# Interface changes in a nanobody against a PTS subunit IIA

The starting design is a 116-residue nanobody (VHH) modelled against a helical surface of the PTS lactose/cellobiose transporter subunit IIA from Coriobacteriales.

Target: MTQNEAQAISLEIIANAGDAFSNFYQAIHSAREGNFNEADRLVEEGKKALNEAHNAQTRMLTEEAQGKDVPVGIIVAHSQDHLMSAILFECVAKEFILLYREKFQTAENQVVSKEVTS

Starting design: QVQLQESGGGLVQAGGSLRLSCAASGNISSIYFMGWYRQAPGKEREFVAGILSDITGYADSVKGRFTISRDNAKNTVYLQMNSLKPEDTAVYYCAANDASTGMNYWGQGTQVTVSS

Predicted complex (target, then binder):
């Protein structure tokens, strides 16, 4: 694979990883407000973007696994940082959404308990 | 925050050309990547072109027809679209990636319509 091809794939990875990261970030904010349908939609959009970034990376990995040269430079390395950050952030975002769901469920249970005992 | 403003969309006949612009403002000190996505009706948003410093990349569907460029003095990225096809009809969105957070910022989009 040529240097220009590796650079182009790297830009595609950065773009899609950033899209994924932004969707996961917004999903946490929606969950904080109790908008769980919107949070779930945003997680799904983020997963689609992350899959696109992974597909782009797979084109490089496949060539390297076949014994072909894959040029390595700063932009290729930088793209991996963006991809790994988005992958990690998906996990973190899902945990925050669960935490917010539990928070809202606890508030509902307290309202129900107060009504029963009063 | 980062504000992105697209311009240059419109109606053009197949084989024609358009030039899109995207001006960035606000807290842009960590904005190194800028690019373009597009979304046709009923389709998912797709990557079109990106630029980081002087490095450019293109989706296969536009390679050789579209050129991305950047004017650092104006904090503006351009998409020169030549040999336009009806399949290029979409809303084109400018994107910028903040290197300090990994987040993308998006413009509101500009409509490009290519008539046969």
């Amino acid at each position: 694979m040529t240097q220009n091809e590796a650079q182009a794939i790297s830009l595609e990875i950065i773009a899609n990883a950033g899209d994924a990261f932004s969707n996961f970030y917004q999903a946490i904010h929606s969950a904080r407000e109790g908008n769980f349908n919107e949070a779930d939609r945003l997680v799904e959009e983020g997963k689609k973007a992350l899959n696109e970034a992974h597909n782009a990376q797979t084109r490089m990995l496949t060539e390297e696994a076949q014994g072909k040269d894959v040029p390595v430079g700063i932009i290729v390395a930088h793209s991996q940082d963006h991809l790994m950050s988005a992958i990690l952030f998906e996990c973190v975002a899902k945990e925050f959404i669960l935490l917010y769901r539990e928070k809202f469920q606890t508030a509902e249970n307290q309202v129900v308990s107060k009504e029963v005992t009063s | 925050q980062v504000q992105l403003q697209e311009s240059g969309g419109g109606l053009v006949q197949a084989g024609g050309s358009l030039r899109l612009s995207c001006a960035a403002s606000g807290n842009i000190s960590s904005i190194y990547f800028m690019g373009w996505y597009r979304q046709a009706p009923g389709k998912e948003r797709e990557f079109v072109a990106g630029i980081l410093s002087d490095i450019t990349g293109y989706a296969d569907s536009v390679k050789g027809r579209f050129t991305i460029s950047r004017d650092n003095a104006k904090n503006t990225v351009y998409l020169q679209m030549n040999s336009l096809k009806p399949e290029d009809t979409a809303v084109y969105y400018c994107a910028a990636n903040d290197a300090s957070t990994g987040m993308n910022y998006w413009g509101q989009g500009t409509q490009v319509t290519v008539s046969s």

Numbering is sequential along each chain and follows no antibody scheme. All structures and binding outcomes here are computed, not measured.

The binder's CDR1 residue F33 and CDR2 residues L52 and I55 cover a largely hydrophobic patch formed by target Q7, L11, I14, A15 and I75. In CDR3, M103 lies against target F21 and Y25, and N104 hydrogen-bonds to the target's S22 and A15 backbone. The framework also takes part: F47 rests on target E12 and A15, Y37 hydrogen-bonds to target N16, and R45 forms a salt bridge with target D19.

Each variant is compared with its parent, the best design so far.

## I55W and T56D

In CDR2, I55 packs against target Q7 and I75, while T56 grazes target L11. Against the target, I55W with T56D makes for a worse predicted binder. No reliable pose emerges, so any explanation is tentative: tryptophan may be too bulky, or aspartate too polar beside leucine. The starting design remains the parent.

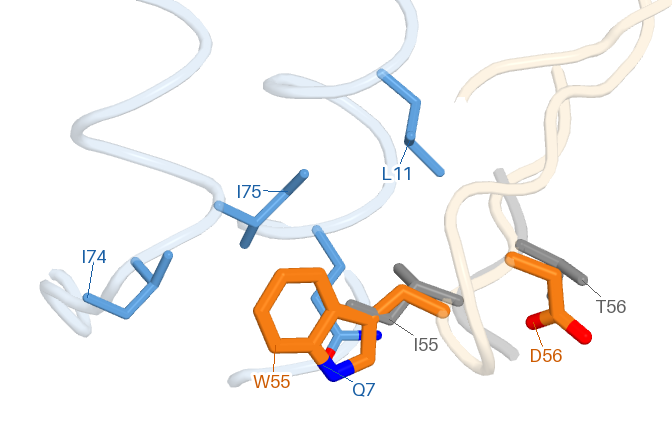
I55W and T56D near target Q7, L11, I74 and I75, with old side chains gray, new ones orange and target residues blue. Dashes in these pictures mark polar contacts in a single prediction; the description keeps to bonds found in a majority of the models.

## Y32D and G102Y

Y32 in CDR1 has no stable contact, and G102 in CDR3 only brushes target G18, F21 and H82. Carrying Y32D and G102Y, the binder forms an interaction predicted to be stronger than the parent's. Y102 packs against target F21, H82 and S85, while D32 just reaches target H78. A ring plausibly fills space that glycine leaves empty, though neither change is tested alone. Both carry forward.

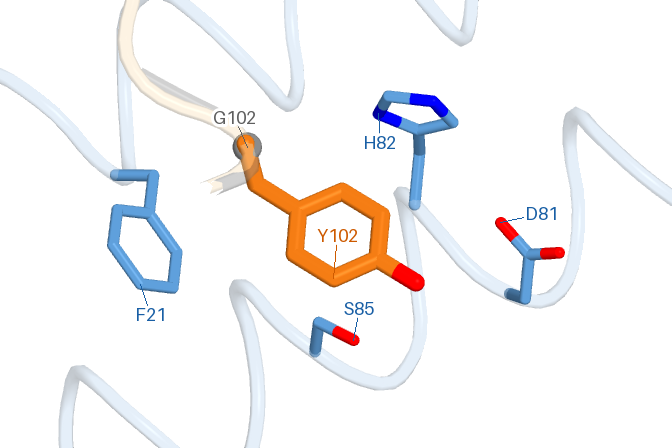
G102Y with target F21, D81, H82 and S85.

## D32R, T56I and G57E

The binder's D32 lightly touches target H78, and its T56 and G57 skim target L11, with G57 also near target A8. For the D32R, T56I and G57E variant, the interface is predicted to bind far worse. The pose is uncertain and the cause unresolved, although glutamate would bring bulk and charge near an already acidic helix. The parent stays.

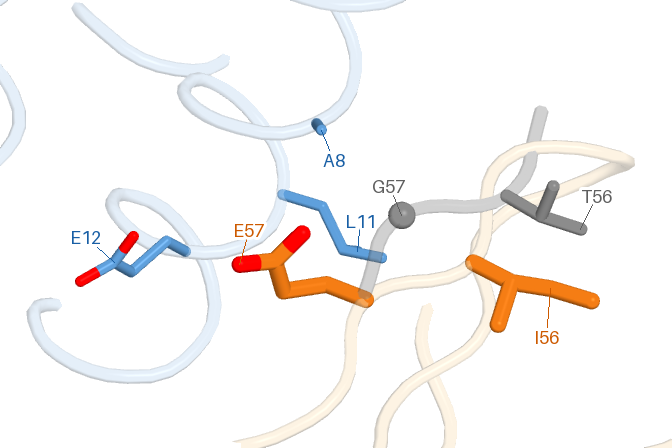
G57E and T56I with target A8, L11 and E12.

## L52R and G57S

In CDR2, L52 rests on target L11 and I75, and G57 skims target A8 and L11. With L52R and G57S built in, the target is expected to find this binder a far looser partner. Again no dependable pose forms. Arginine may suit the hydrophobic patch poorly, or position 57 may lack room for a side chain. Both changes are dropped.

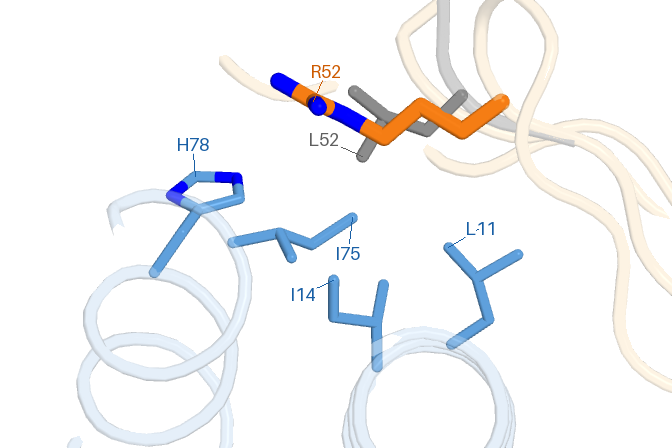
L52R with target L11, I14, I75 and H78.

## D32S and L52M

The binder's D32 sits at the edge of target H78, and its L52 meets target L11 and I75. D32S with L52M makes for a worse predicted binder. S32 has no stable contact, while M52 keeps leucine's partners and adds target I14 and H78. Broader packing therefore does not explain the result; methionine's flexibility or the lost charge might. The parent is kept.

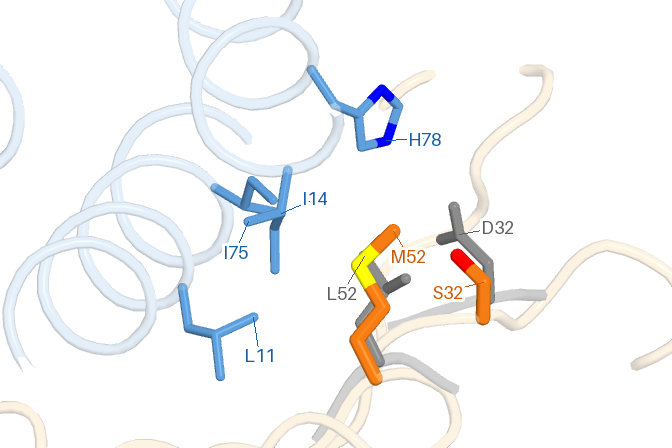
L52M and D32S with target L11, I14, I75 and H78.

## F33N, Y58V and Y102W

F33 covers target L11, I14 and A15, Y58 in CDR2 grazes target A8, and Y102 meets target F21, H82 and S85. With F33N, Y58V and Y102W, the modelled interaction is stronger than the parent's.

N33 retains only target I14, W102 only target F21, and V58 still grazes target A8. Elsewhere, binder D32 hydrogen-bonds to target H82, and framework K63 forms a salt bridge with target E5. Smaller residues at 33 and 58 may let the binder settle differently, but credit cannot be divided. All three carry forward.

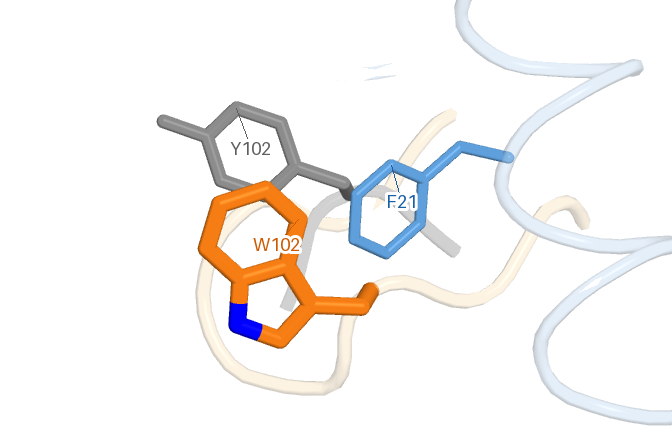
Y102W with target F21, the old binder superimposed on the new pose.

## I28T and V58Y

I28 in CDR1 has no lasting contact, and V58 lightly touches target A8. For the I28T and V58Y variant, the interface is computed to bind far worse. Neither new residue gains a partner, while binder D32, N33 and K63 lose their contacts with target H82, I14 and E5, respectively. The effect looks indirect, perhaps through how the loops sit. The parent stands.

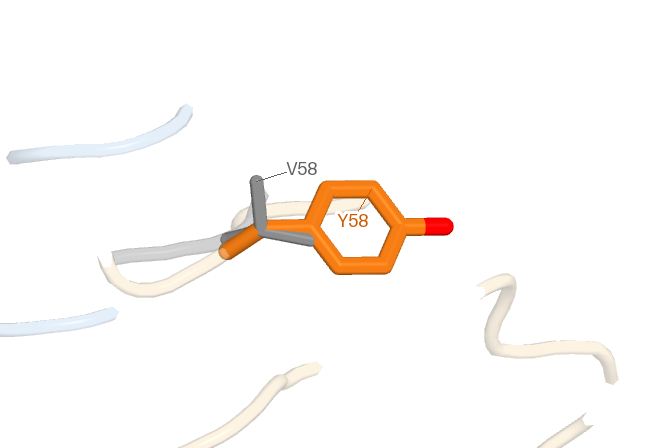
V58Y, with no target residue close enough to be drawn.

## N33L and V58Y

The binder's N33 packs on target I14, and its V58 borders target A8. Given N33L and V58Y, the target is predicted to find the binder a far looser partner. L33 spans target L11, I14 and A15, yet binder D32 again loses its bond to target H82. Both variants that restore Y58 fare badly, which casts suspicion on that tyrosine without isolating it. Neither change is kept.

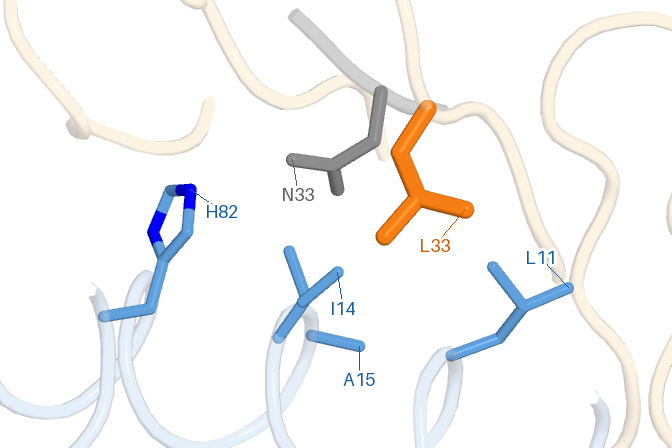
N33L with target L11, I14, A15 and H82.

## V58I and N104D

V58 grazes target A8, while N104 packs on target D19 and hydrogen-bonds through its backbone to target S22. V58I with N104D makes for a far worse predicted binder. D104 adds a bond to the backbone of target D19, but puts a negative charge beside that acidic residue. Repulsion is a plausible cause, as is extra bulk at 58, where isoleucine gains no contact. The parent stays.

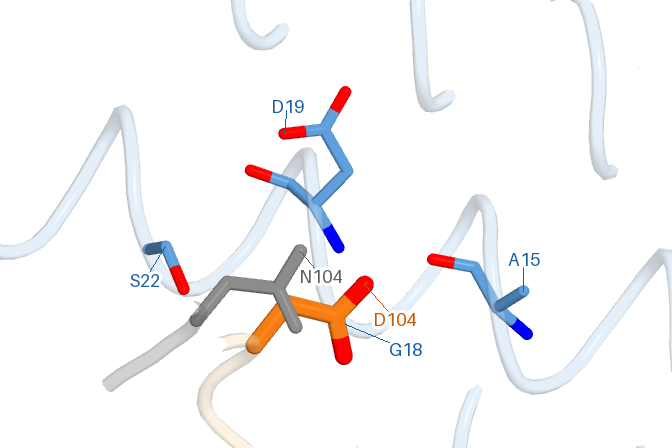
N104D with target A15, G18, D19 and S22.

## M103R and N104T

In CDR3, M103 now lies against target Y25 and Q26, and N104 meets target D19 and S22. Carrying M103R and N104T, the binder is expected to interact more strongly than the parent.

R103 packs on target Q26. T104 keeps the backbone bond to target S22 and adds a bond to the backbone of target G18. Binder N97 and Y37 gain hydrogen bonds to the target's A15 backbone and N16, respectively. A short hydroxyl side chain may let CDR3 sit closer, and arginine may suit this acidic surface. Both carry forward.

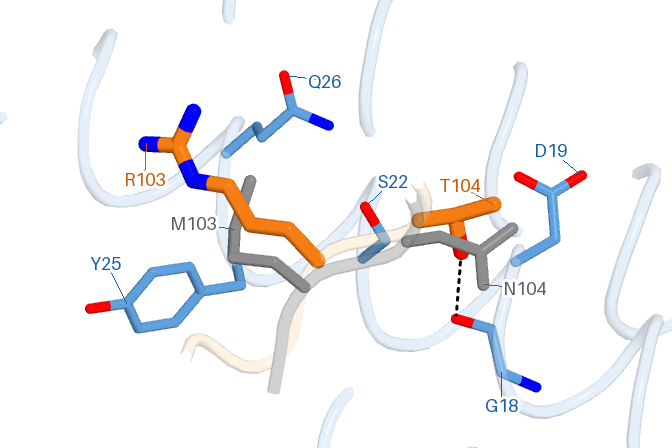
N104T and M103R with target G18, D19, S22, Y25 and Q26.

## G50L, I55R and R103K

The binder's G50 skims target L11, its I55 packs on target Q7 and I75, and its R103 meets target Q26. For the G50L, I55R and R103K variant, predicted binding is far worse.

L50 contacts target L11, I14 and A15, R55 hydrogen-bonds to target Q7, and K103 has no stable partner. The pose shifts, breaking binder Y37's bond to target N16 and bringing binder E44 near the like-charged target E45. Leucine may act as a wedge where glycine allows close approach. The parent is retained.

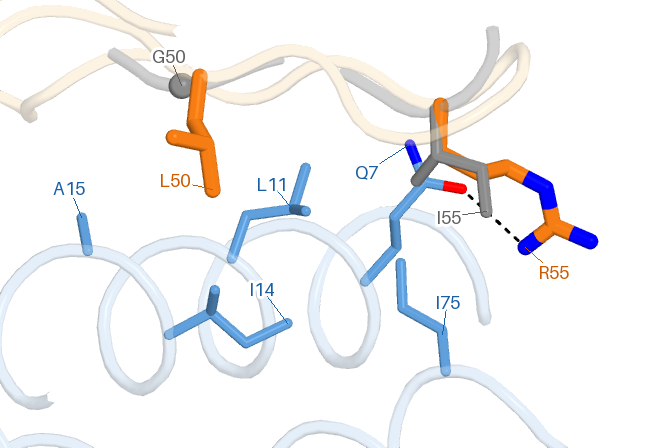
I55R and G50L with target Q7, L11, I14, A15 and I75.

## I51V and G57V

In CDR2, I51 and G57 lightly touch target L11, and G57 also borders target A8. With I51V and G57V, the target is expected to find the binder a looser partner. V51 loses contact, while V57 packs on target Q7, A8 and L11. The binder shifts, placing its E44 near target E52, another acid. The new bulk at 57 probably displaces it. Both changes are dropped.

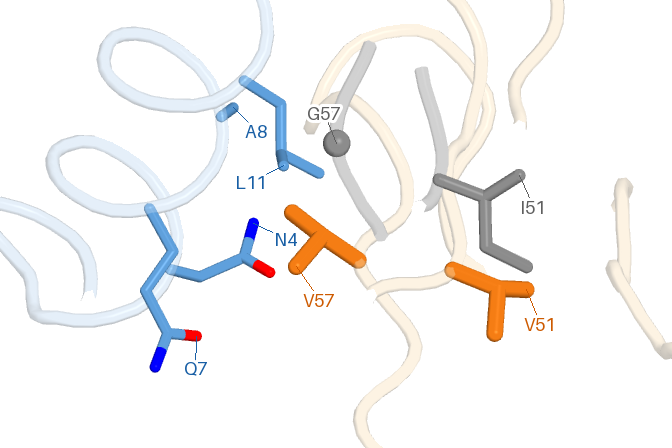
G57V and I51V with target N4, Q7, A8 and L11.

## L52I, S100L and T104N

L52 now packs on target I14 and I75, S100 in CDR3 has no stable partner, and T104 bonds to the target's G18 backbone and S22. Together, L52I, S100L and T104N make for a far worse predicted binder. I52 packs on target L11 instead, and L100 finds no partner. The hydrogen bonds that binder Y37 and N97 gained alongside T104 disappear, suggesting that asparagine at 104 supports them less well. The parent stays.

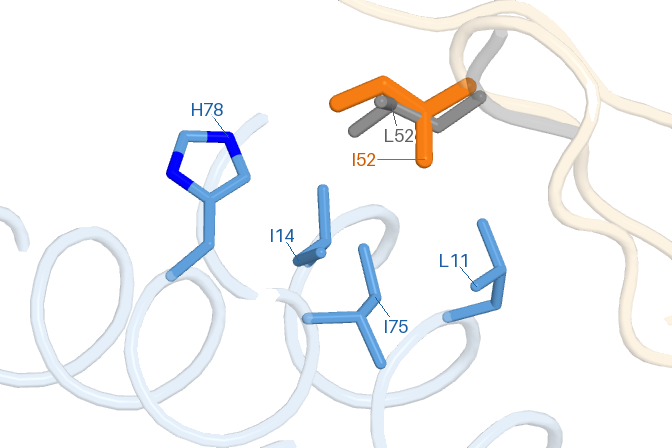
L52I with target L11, I14, I75 and H78.

## I51D and N97D

I51 grazes target L11, while N97 in CDR3 hydrogen-bonds to the backbone of target A15 and packs on target G18. With I51D and N97D, the computed interaction is far weaker than the parent's. Neither aspartate makes a firm contact. Unlike asparagine, charged aspartate cannot donate a hydrogen bond to a backbone carbonyl, and D51 may also disturb the nanobody's own packing. Neither is kept.

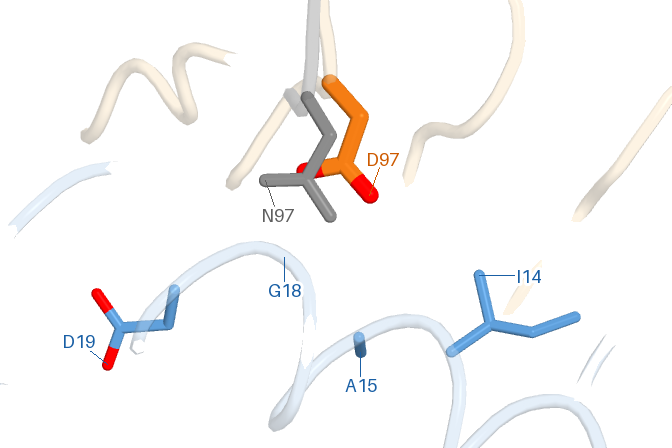
N97D with target I14, A15, G18 and D19.

## L52E and T101R

L52 rests on target I14 and I75, and T101 in CDR3 brushes target Y25. For the L52E and T101R variant, the interface is predicted to bind about the same. E52 hydrogen-bonds to target H78, perhaps offsetting the lost packing and binder N97's lost contacts. R101 still only brushes target Y25. The parent remains.

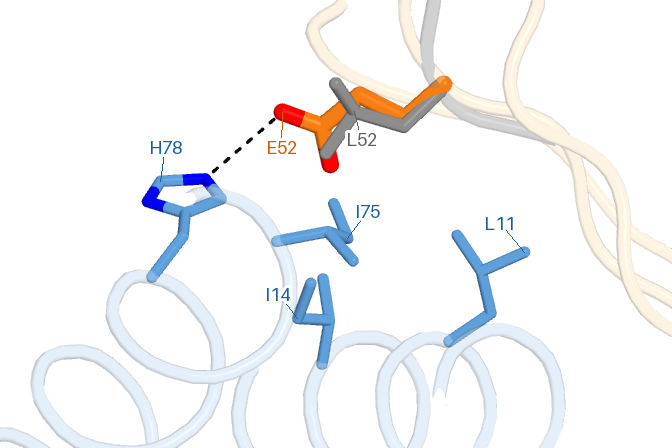
L52E with target L11, I14, I75 and H78.

## G50E and T56S

The binder's G50 and T56 both skim target L11, and T56 also borders target Q7. Given G50E and T56S, the target is predicted to find the binder a far looser partner. S56 stays peripheral, while E50 presses a charge against nonpolar target L11 and A15. As with leucine at 50, binder N33, Y37 and F47 lose contacts, suggesting that this position has little room. The parent stands.

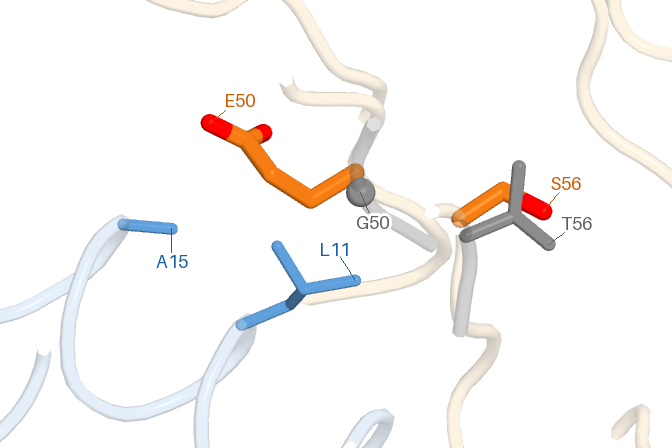
G50E and T56S with target L11 and A15.

## T101D and T104S

T101 brushes target Y25, and T104 bonds to the target's G18 backbone and S22. Against the target, T101D with T104S makes for a better predicted binder.

D101 remains peripheral, but S104 hydrogen-bonds to target D19 and S22 while keeping its backbone bond. Binder W106 gains a bond to target D19, and binder N97 one to the backbone of target I14. Losing threonine's methyl group may let the hydroxyl fit more closely, though D101 could also contribute. Both carry forward.

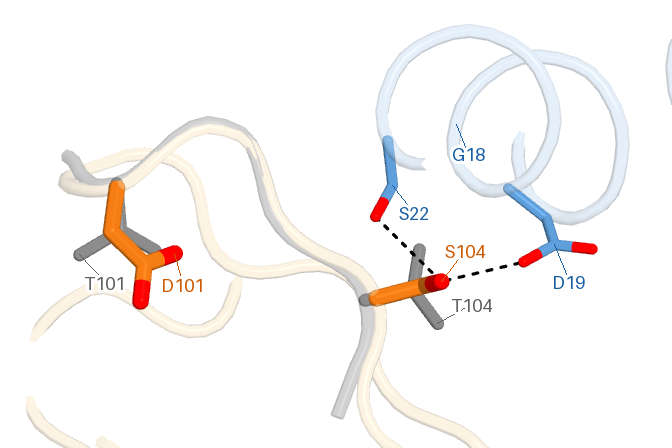
T104S and T101D with target G18, D19 and S22.

## D32E and T56Q

The binder's D32 now only grazes target I14, H78 and H82, and its T56 skims target Q7 and L11. Carrying D32E and T56Q, the binder forms an interaction predicted to roughly match the parent's. The longer E32 hydrogen-bonds to both histidines, and Q56 stays marginal. Binder N33 loses its packing on target I14, which may cancel the gain. The parent is kept.

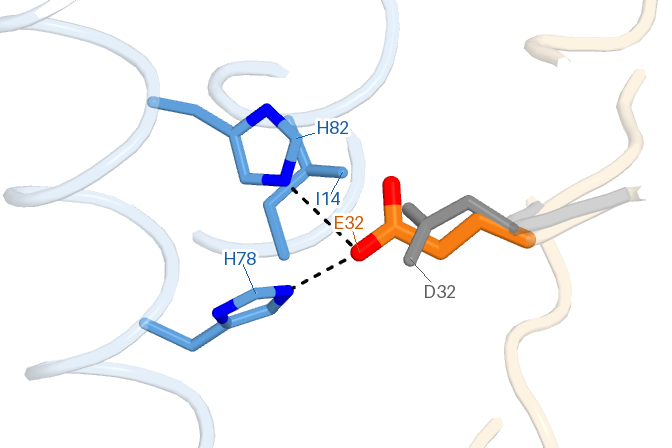
D32E with target I14, H78 and H82.

## G57S and W102N

G57 borders target A8 and L11, and W102 packs against target F21 and Y25. For the G57S and W102N variant, the modelled interface binds far worse. S57 hydrogen-bonds to target N4, N102 keeps only target F21, and binder Y37 loses its hold on target N16. Reduced aromatic packing and crowding at 57 are both plausible causes. Neither change is kept.

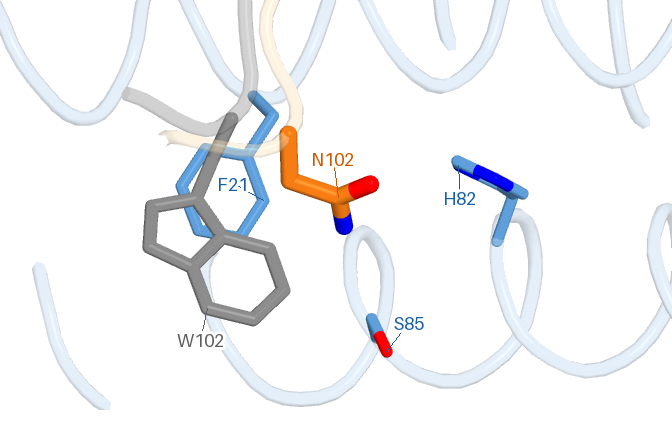
W102N with target F21, H82 and S85, the old binder superimposed on the new pose.

## The final design

The best design is the T101D and T104S variant, which has a confidently modelled interface and is predicted to bind far better than the start. In all, it carries Y32D, F33N, Y58V, T101D, G102W, M103R and N104S.

Final design: QVQLQESGGGLVQAGGSLRLSCAASGNISSIDNMGWYRQAPGKEREFVAGILSDITGVADSVKGRFTISRDNAKNTVYLQMNSLKPEDTAVYYCAANDASDWRSYWGQGTQVTVSS

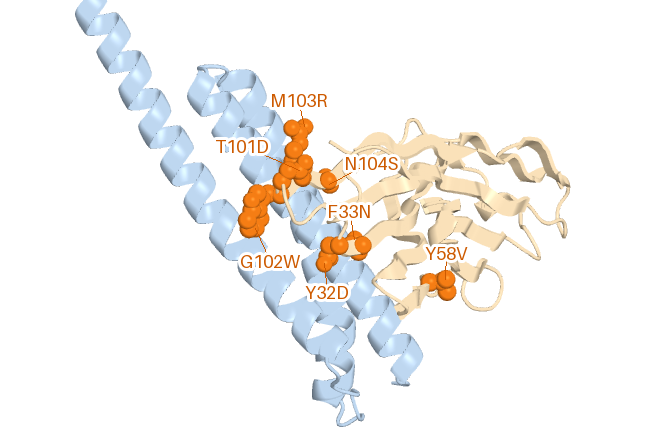
The final complex, with the target pale blue, the binder pale orange and side chains that differ from the start as orange spheres.

## What the predictions favor

Because the changes come in groups, preferences at single positions are inferences. In CDR3, the predictions favor a large aromatic at 102 against target F21 and Y25, and a small hydroxyl residue at 104 beside target D19 and S22. They also favor a hydrogen-bond donor at 97 for the target's I14 and A15 backbone. R103 supplies a further bond to target Q26.

Binder N33, L52 and I55 cover target I14, I75 and Q7, although glutamate appears tolerated at 52, where it can reach target H78. The framework completes the interface: Y37 bonds to target N16, F47 packs on target L11, E12 and A15, R45 and W106 engage target D19, and K63 pairs with target E5.

The predictions argue against replacing glycine at 50 or 57, enlarging valine at 58, or placing aspartate at 97 or 104. Extra packing or hydrogen bonds tend not to help when they displace the contacts already holding the binder in place.